# A nanobody against an Hsp20/alpha crystallin family protein

The target, an Hsp20/alpha crystallin family protein from unclassified Halobacteriales (possibly one domain of it): MTDGGAEAVDVHEYDDEIRVVADVPGTSRDRIDVRCDGRAVAIRADRDGPPFVARVDLPAYVDDGSGELQFNNGVLEVTFDRDTDPANIGFH

The starting nanobody: EVQLVESGGGLVQPGGSLRLSCAASGFQLSLQNMAWFRQAPGKEREGVSGIKGSRGTTYYADSVKGRFTISSDNAKNTVYLQMNSLRPEDTAVYYCARVRLRRGSFLDPAAADYWGKGTLVTVSS

Backbone model:
Amino acid sequence: MTDGGAEAVDVHEYDDEIRVVADVPGTSRDRIDVRCDGRAVAIRADRDGPPFVARVDLPAYVDDGSGELQFNNGVLEVTFDRDTDPANIGFH
Amino acid sequence: EVQLVESGGGLVQPGGSLRLSCAASGFQLSLQNMAWFRQAPGKEREGVSGIKGSRGTTYYADSVKGRFTISSDNAKNTVYLQMNSLRPEDTAVYYCARVRLRRGSFLDPAAADYWGKGTLVTVSS
């Protein structure tokens, strides 16, 4: 059994922020790359064996430059400020 | 812990160029809003240019548009300011900052939550 296929990522929505939580055992904070485009988050972490790779669509727009990353005991948490700019809520 | 270290300042003649660097540590640059500010003698600190998160959207003060270019290298965790066609009025201490848009607009010093020590740029004959 390999850990390179399905990855569990939880998304929590709050009034002023969105929090993304992932279990990423077997790596360190400096080997984790998180990207955000304002509507989706991509996570890649190098580790022994297959890399962790996940992408999740967010339930609301966020400020992609407000990311706060914590990594403790194999758990990655990333928070973003919700973006309430009307231009970002428009047609997709 | 968050650290911002600027380099690349110096003395340059009018019309010349300089490239400033801001090495960041304690956070991933691709997740942050970053900006350059400057403070000339006897003046308040003012916003120069900003760059937004992993999308890389850039902003410029009117006084530097077309002459300055902000960029980032996320692999090196470094923000750059390429300054061309320099003028004596560009003389200032230049500061790198991390910006929180909840605290203010991109080029508003009140929006910064971390500052570098600054690097001096002197434009003089």
């Amino acid at each position: 059994m390999t850990d390179g296929g399905a990855e569990a990522v939880d998304v929590h929505e709050y009034d002023d922020e969105i929090r993304v939580v992932a279990d990423v055992p077997g790596t360190s904070r400096d080997r984790i790359d998180v990207r955000c485009d304002g509507r989706a988050v991509a996570i890649r972490a190098d580790r022994d064996g297959p890399p962790f790779v996940a992408r999740v669509d967010l339930p609301a727009y966020v400020d992609d430059g407000s990311g706060e990353l914590q990594f403790n005991n194999g758990v990655l948490e990333v928070t973003f400020d919700r973006d309430t700019d009307p231009a970002n809520i428009g047609f997709h | 812990e968050v650290q911002l270290v600027e380099s690349g300042g110096g003395l340059v003649q009018p019309g010349g160029s300089l490239r400033l660097s801001c090495a960041a540590s304690g956070f991933q640059l691709s997740l942050q809003n970053m900006a350059w500010f400057r403070q000339a003698p006897g003046k308040e600190r003012e916003g120069v240019s900003g760059i937004k998160g992993s999308r890389g959207t850039t902003y410029y003060a009117d006084s530097v548009k077309g002459r300055f270019t902000i960029s980032s290298d996320n692999a090196k965790n470094t923000v750059y300011l390429q300054m061309n066609s320099l003028r004596p009025e560009d003389t200032a201490v230049y500061y790198c900052a991390r910006v929180r848009l909840r605290r203010g607009s991109f080029l508003d010093p009140a929006a910064a939550d971390y500052w570098g020590k600054g690097t001096l740029v002197t434009v003089s004959s």

The starting site centered on an acidic stretch of the target, Asp63 to Glu68, with hydrophobic Val34, Leu69 and Phe80 nearby. All structures and binding effects here, however plausible, are only computed predictions.

Numbering is sequential along each chain, without an antibody scheme. Mutated residues belong to the binder, and their contact partners to the target. Each mutant was built on and compared with the reference, the best design so far.

## CDR1 and its neighbors at the acidic stretch

The first mutant changed glutamine 28 to phenylalanine, leucine 31 to proline and glycine 53 to threonine. Gln28 had hydrogen-bonded to the Ile32 backbone, and Gly53 had grazed Asp64 and Gly65. Leu31 had nestled against Val34, Gly67, Leu69 and Phe80, pairing its backbone with Ser66 and Gly67. Per the model, binding moved sharply downward, with no reliable pose. Proline lacks the amide hydrogen used in backbone pairing, a possible cause that this triple mutant could not isolate.

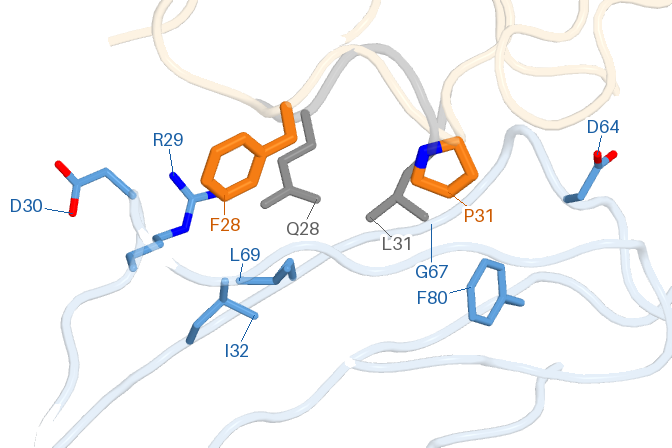
Leucine 31 to proline and glutamine 28 to phenylalanine, overlaid on the reference pose near target Ile32 and Phe80, with old side chains gray, new ones orange and target residues blue. Here and below, any dashes link polar atoms that lie close in one sampled model; some don't hold up in repeat predictions, and the text doesn't count them.

Next came phenylalanine 27 to aspartate, asparagine 33 to histidine and arginine 98 to lysine. Phe27 had no lasting contact, Asn33 had hydrogen-bonded to Asp63 and paired backbones with Gly65, and Arg98 had a salt bridge to Glu68. These mutations yielded a much looser predicted binder that could not be placed confidently. Histidine may have fitted poorly against Gly65, though either other change could have contributed.

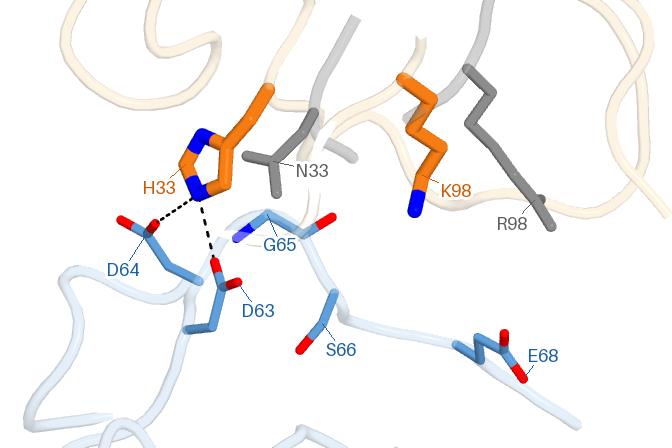
Asparagine 33 to histidine and arginine 98 to lysine, with target Asp63, Gly65 and Glu68.

Leucine 31 to glycine removed the side chain lying against Val34 and Phe80. In simulations, this mutant was predicted to bind far less favorably than the reference and had no dependable pose. Glycine presumably left the hydrophobic patch uncovered and loosened the paired backbone.

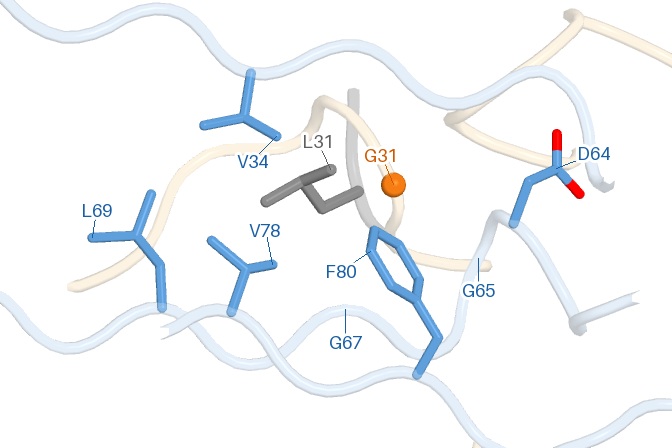
Leucine 31 to glycine, overlaid on the reference pose by target Val34, Leu69 and Phe80.

Another mutant combined asparagine 33 to tyrosine, arginine 98 to tyrosine and arginine 100 to threonine. Asn33 had bonded to Asp63, and both arginines to Glu68. Predicted affinity declined steeply, and the pose was uncertain. Removing both positive partners of Glu68 was plausibly costly, but could not be separated from the change at 33.

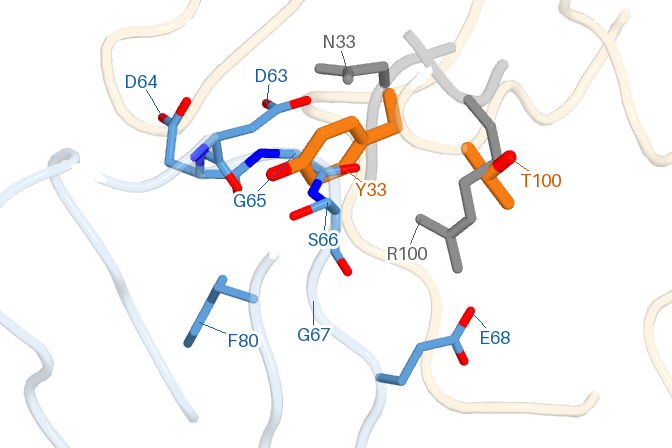
Asparagine 33 to tyrosine and arginine 100 to threonine, overlaid on the reference pose by target Asp63 and Glu68.

Leucine 31 to glutamate put a charge where leucine had touched Val34, Leu69 and Phe80. The computed verdict was strongly unfavorable, without a credible pose. Burying a carboxylate costs it its water, and this greasy patch probably offered no compensation.

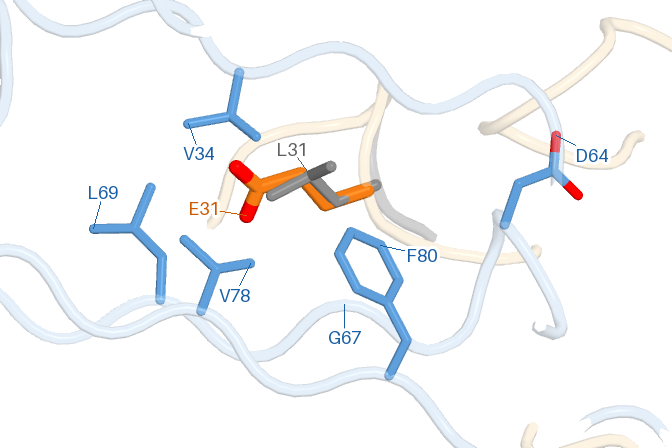
Leucine 31 to glutamate, overlaid on the reference pose by target Val34, Leu69 and Phe80.

Glutamine 32 to tyrosine, asparagine 33 to tryptophan and leucine 101 to asparagine came together. Gln32 had bonded to the Gly67 backbone and Asn33 to Asp63, which Leu101 only brushed. Afterward, predicted affinity was much lower, and no pose was trustworthy. Two adjacent aromatics may have crowded the target's backbone.

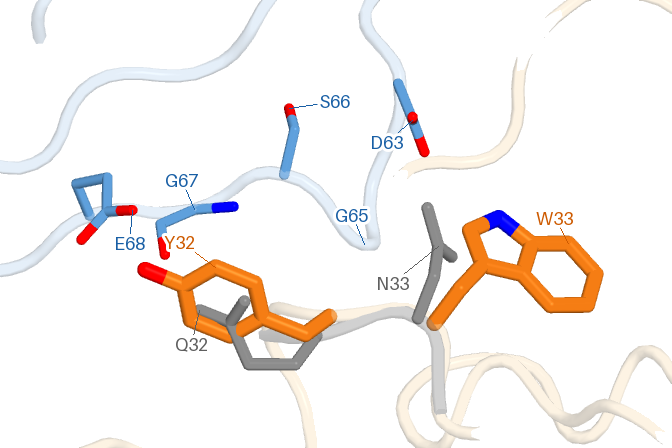
Asparagine 33 to tryptophan and glutamine 32 to tyrosine, overlaid on the reference pose by target Asp63, Gly65 and Gly67.

## CDR3 and the target's aspartates

Arginine 102 to lysine altered a residue that rested on Asp81 and formed a salt bridge with it. Modelled binding moved neither up nor down appreciably, and the reference stayed. Lysine kept both contacts, suggesting that either long, positive side chain served.

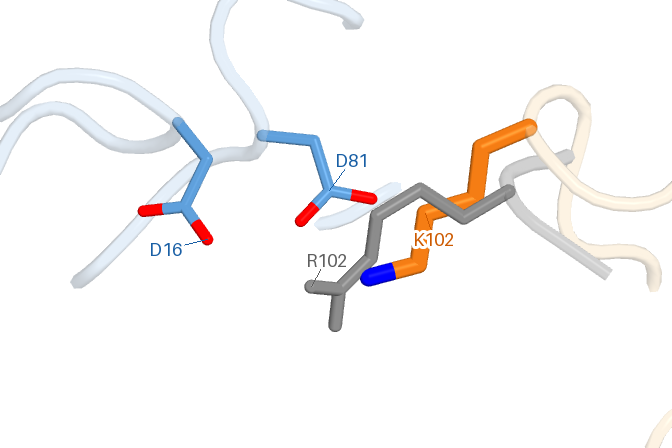
Arginine 102 to lysine, with target Asp16 and Asp81.

Asparagine 33 to alanine, arginine 100 to methionine and leucine 101 to phenylalanine replaced, respectively, a hydrogen bond donor to Asp63, a salt bridge partner of Glu68 and a marginal contact with Asp63. The set yielded a far looser computed binder with no settled pose. Nonpolar replacements likely left those carboxylates short of partners.

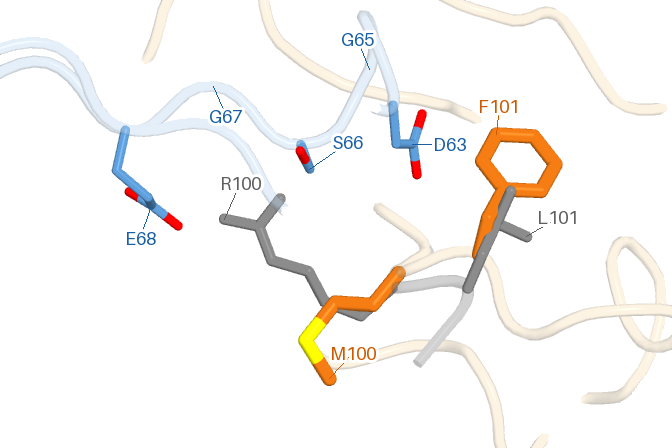
Leucine 101 to phenylalanine and arginine 100 to methionine, overlaid on the reference pose by target Asp63 and Glu68.

## The edge and center of CDR1

Glycine 26 to lysine changed a residue that scarcely reached Arg29. In simulations, this mutant was predicted to bind more favorably, and it became the reference. Lys26 hydrogen-bonded to Arg29 through its own backbone, so the contacts did not explain why lysine in particular helped. Added positive charge may have suited the acidic target.

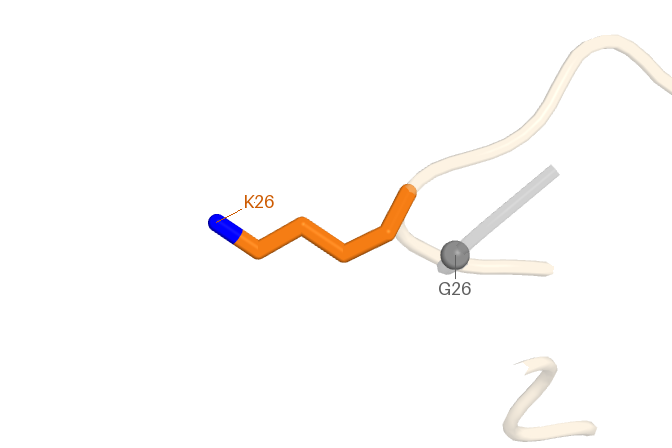
Glycine 26 to lysine, with no target residue close enough to draw.

Asparagine 33 to tyrosine was then tested alone, replacing the amide that bonded to Asp63 beside Gly65. Predicted affinity declined drastically, leaving no convincing pose. This mutation was therefore sufficient to disrupt the modelled complex. The position apparently required a compact, polar side chain, consistent with the earlier histidine, tryptophan and alanine mutants.

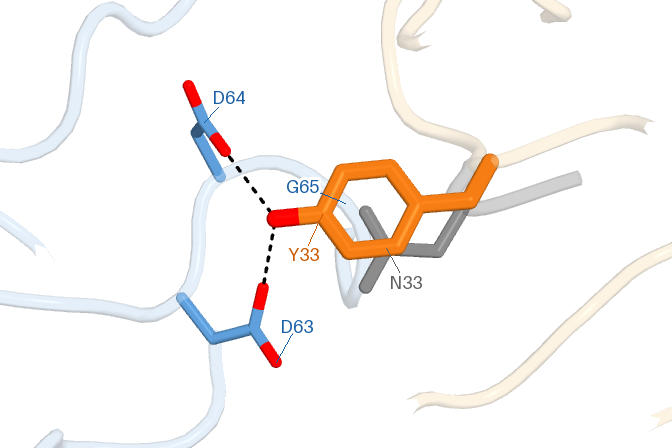
Asparagine 33 to tyrosine, with target Asp63, Asp64 and Gly65.

Leucine 31 to phenylalanine enlarged a side chain that, in this reference, touched Val34, Gly67 and Phe80. The model's call was unfavorable, though less so than for the other replacements here. The ring kept those contacts and the backbone pairing and added Leu69, but binder Gln28 lost a hydrogen bond to the Val34 backbone. The patch seemed to prefer leucine's shape as well as its hydrophobicity.

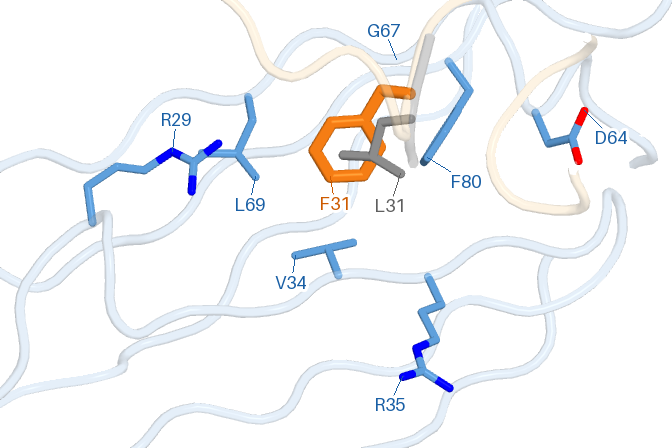
Leucine 31 to phenylalanine, with target Val34, Leu69 and Phe80.

## CDR2, CDR3 and the target's C-terminal region

Leucine 101 to lysine replaced a side chain that only skimmed Asp63. Predicted affinity was higher afterward, and this mutant became the reference. Lys101 lay against Asp63 and Asp83 and formed a salt bridge with Asp83, probably supplying the countercharge that leucine could not.

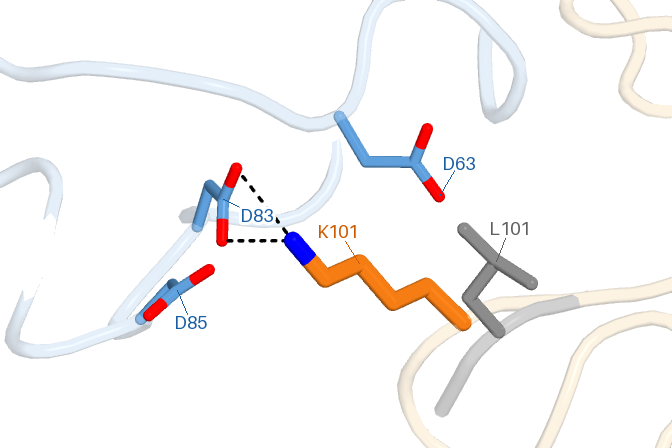
Leucine 101 to lysine, with target Asp63, Asp83 and Asp85.

Serine 30 to aspartate, glycine 53 to threonine and tyrosine 59 to aspartate followed. Only Gly53 had touched the target, faintly, at Gly65. Per the model, binding moved upward, and all three were carried forward. Asp59 met Phe91 and hydrogen-bonded to His92, while Thr53 made no persistent contact and binder Asp30 sat near the like-charged target Asp33.

Elsewhere in the binder, Thr57 reached Phe91, Asn33 gained a bond to the Gly65 backbone, and Ser54 switched from the Cys36 backbone to Asp64. Engaging the target's tail plausibly drove the gain, but no mutation was isolated.

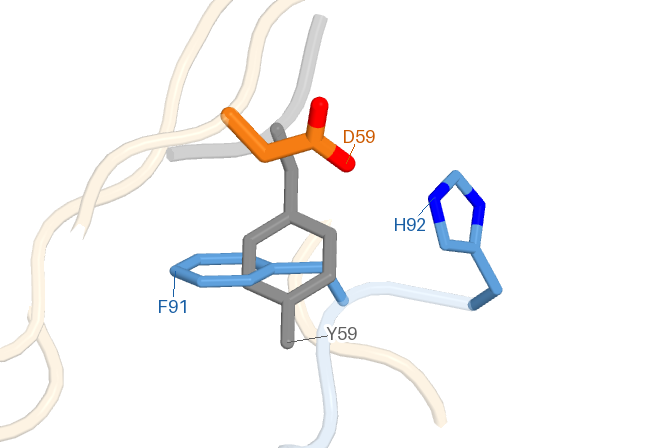
Tyrosine 59 to aspartate, with target Phe91 and His92.

The next mutant changed aspartate 59 to tyrosine, lysine 101 to arginine and serine 105 to glycine. Asp59 and Ser105 had both touched His92. Lys101, in this reference, had bridged to Asp83 and hydrogen-bonded with Asp63 and the backbones of Asp85 and Asn88. The result was a much looser predicted binder. Arg101 formed salt bridges with Asp63 and Asp83 but lost Asp85 and Asn88, and binder positions 57, 59, 105 and 106 all lost contacts with the tail. Releasing the tail probably outweighed the extra salt bridge.

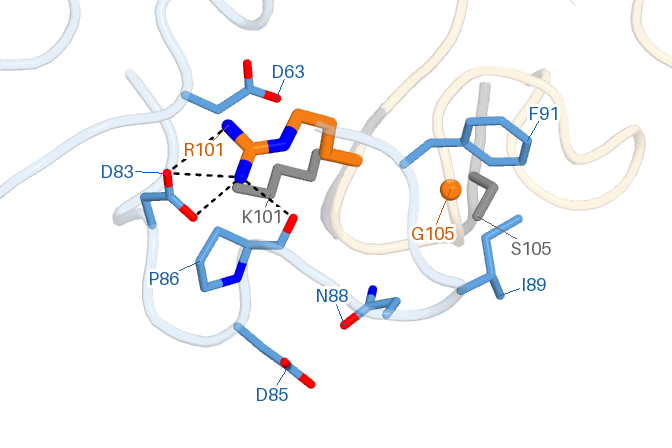
Lysine 101 to arginine and serine 105 to glycine, with target Asp63, Asp83, Asn88 and Phe91.

Glutamine 28 to phenylalanine was combined with lysine 101 to arginine and serine 105 to aspartate. Gln28 had lightly touched Arg29, Lys101 had engaged Asp83 and its neighbors, and Ser105 had rested on His92. In simulations, this mutant's computed binding was far less favorable. The pose shifted: Phe28 settled against Arg29 and Leu69, but Arg101 and Asp105 had no stable partners, and binder Asn33 lost its bonds to Asp63 and Gly65. The new packing seemingly could not repay those losses.

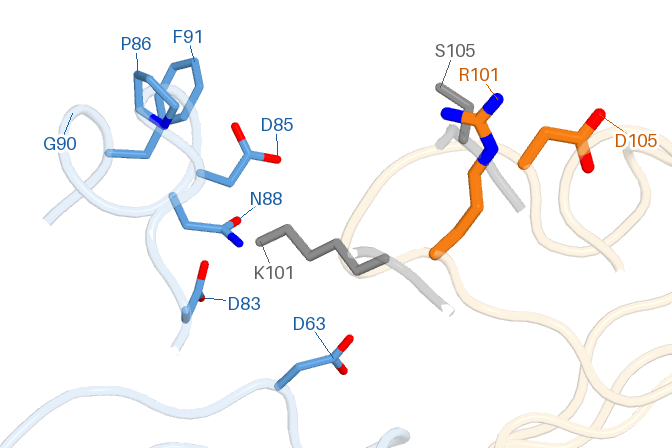
Lysine 101 to arginine and serine 105 to aspartate, with target Asp83, Asn88 and Phe91.

Serine 54 to glutamine lengthened a side chain that had hydrogen-bonded to Asp64. Predicted affinity held roughly steady, so the reference was retained. Gln54 instead bonded to the Val34 and Cys36 backbones and leaned on Arg35, apparently an even trade.

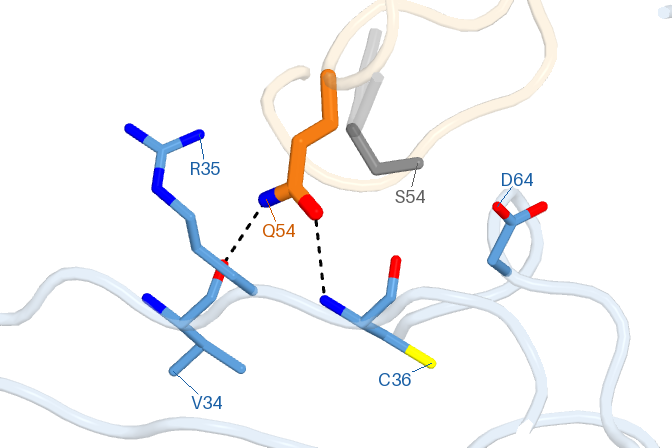
Serine 54 to glutamine, with target Val34, Arg35, Cys36 and Asp64.

## The whole interface

The best design carried Lys26, Asp30, Thr53, Asp59 and Lys101. It had a confidently modelled interface and was predicted to bind far better than the start.

Its sequence: EVQLVESGGGLVQPGGSLRLSCAASKFQLDLQNMAWFRQAPGKEREGVSGIKTSRGTTDYADSVKGRFTISSDNAKNTVYLQMNSLRPEDTAVYYCARVRKRRGSFLDPAAADYWGKGTLVTVSS

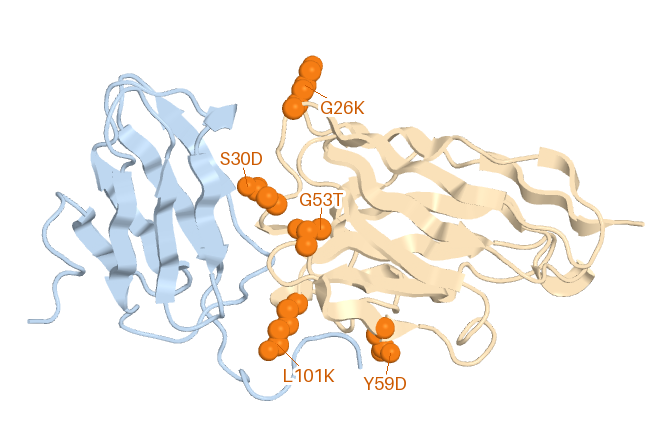
The final complex, with the target pale blue, the binder pale orange and side chains differing from the start as orange spheres.

The predictions favored a CDR1 paired with the backbone of target Gly65 to Gly67, with leucine at 31 covering Val34 and Phe80 and asparagine at 33 bonding to Asp63. Around this core they favored positive binder residues facing target carboxylates: Lys52 and Arg55 at Asp64, Arg98 and Arg100 at Glu68, Lys101 at Asp83, and arginine or lysine at 102 beside Asp81. Lysine at 26 also helped, and 54 accepted serine or glutamine. The best model held the target's Gly90 to His92 tail with Thr57, Asp59, Ser105 and Phe106.

The predictions argued against glycine, negative charge or extra bulk at 31, a large aromatic at 33, and combinations that stripped Glu68 of its partners or released the tail.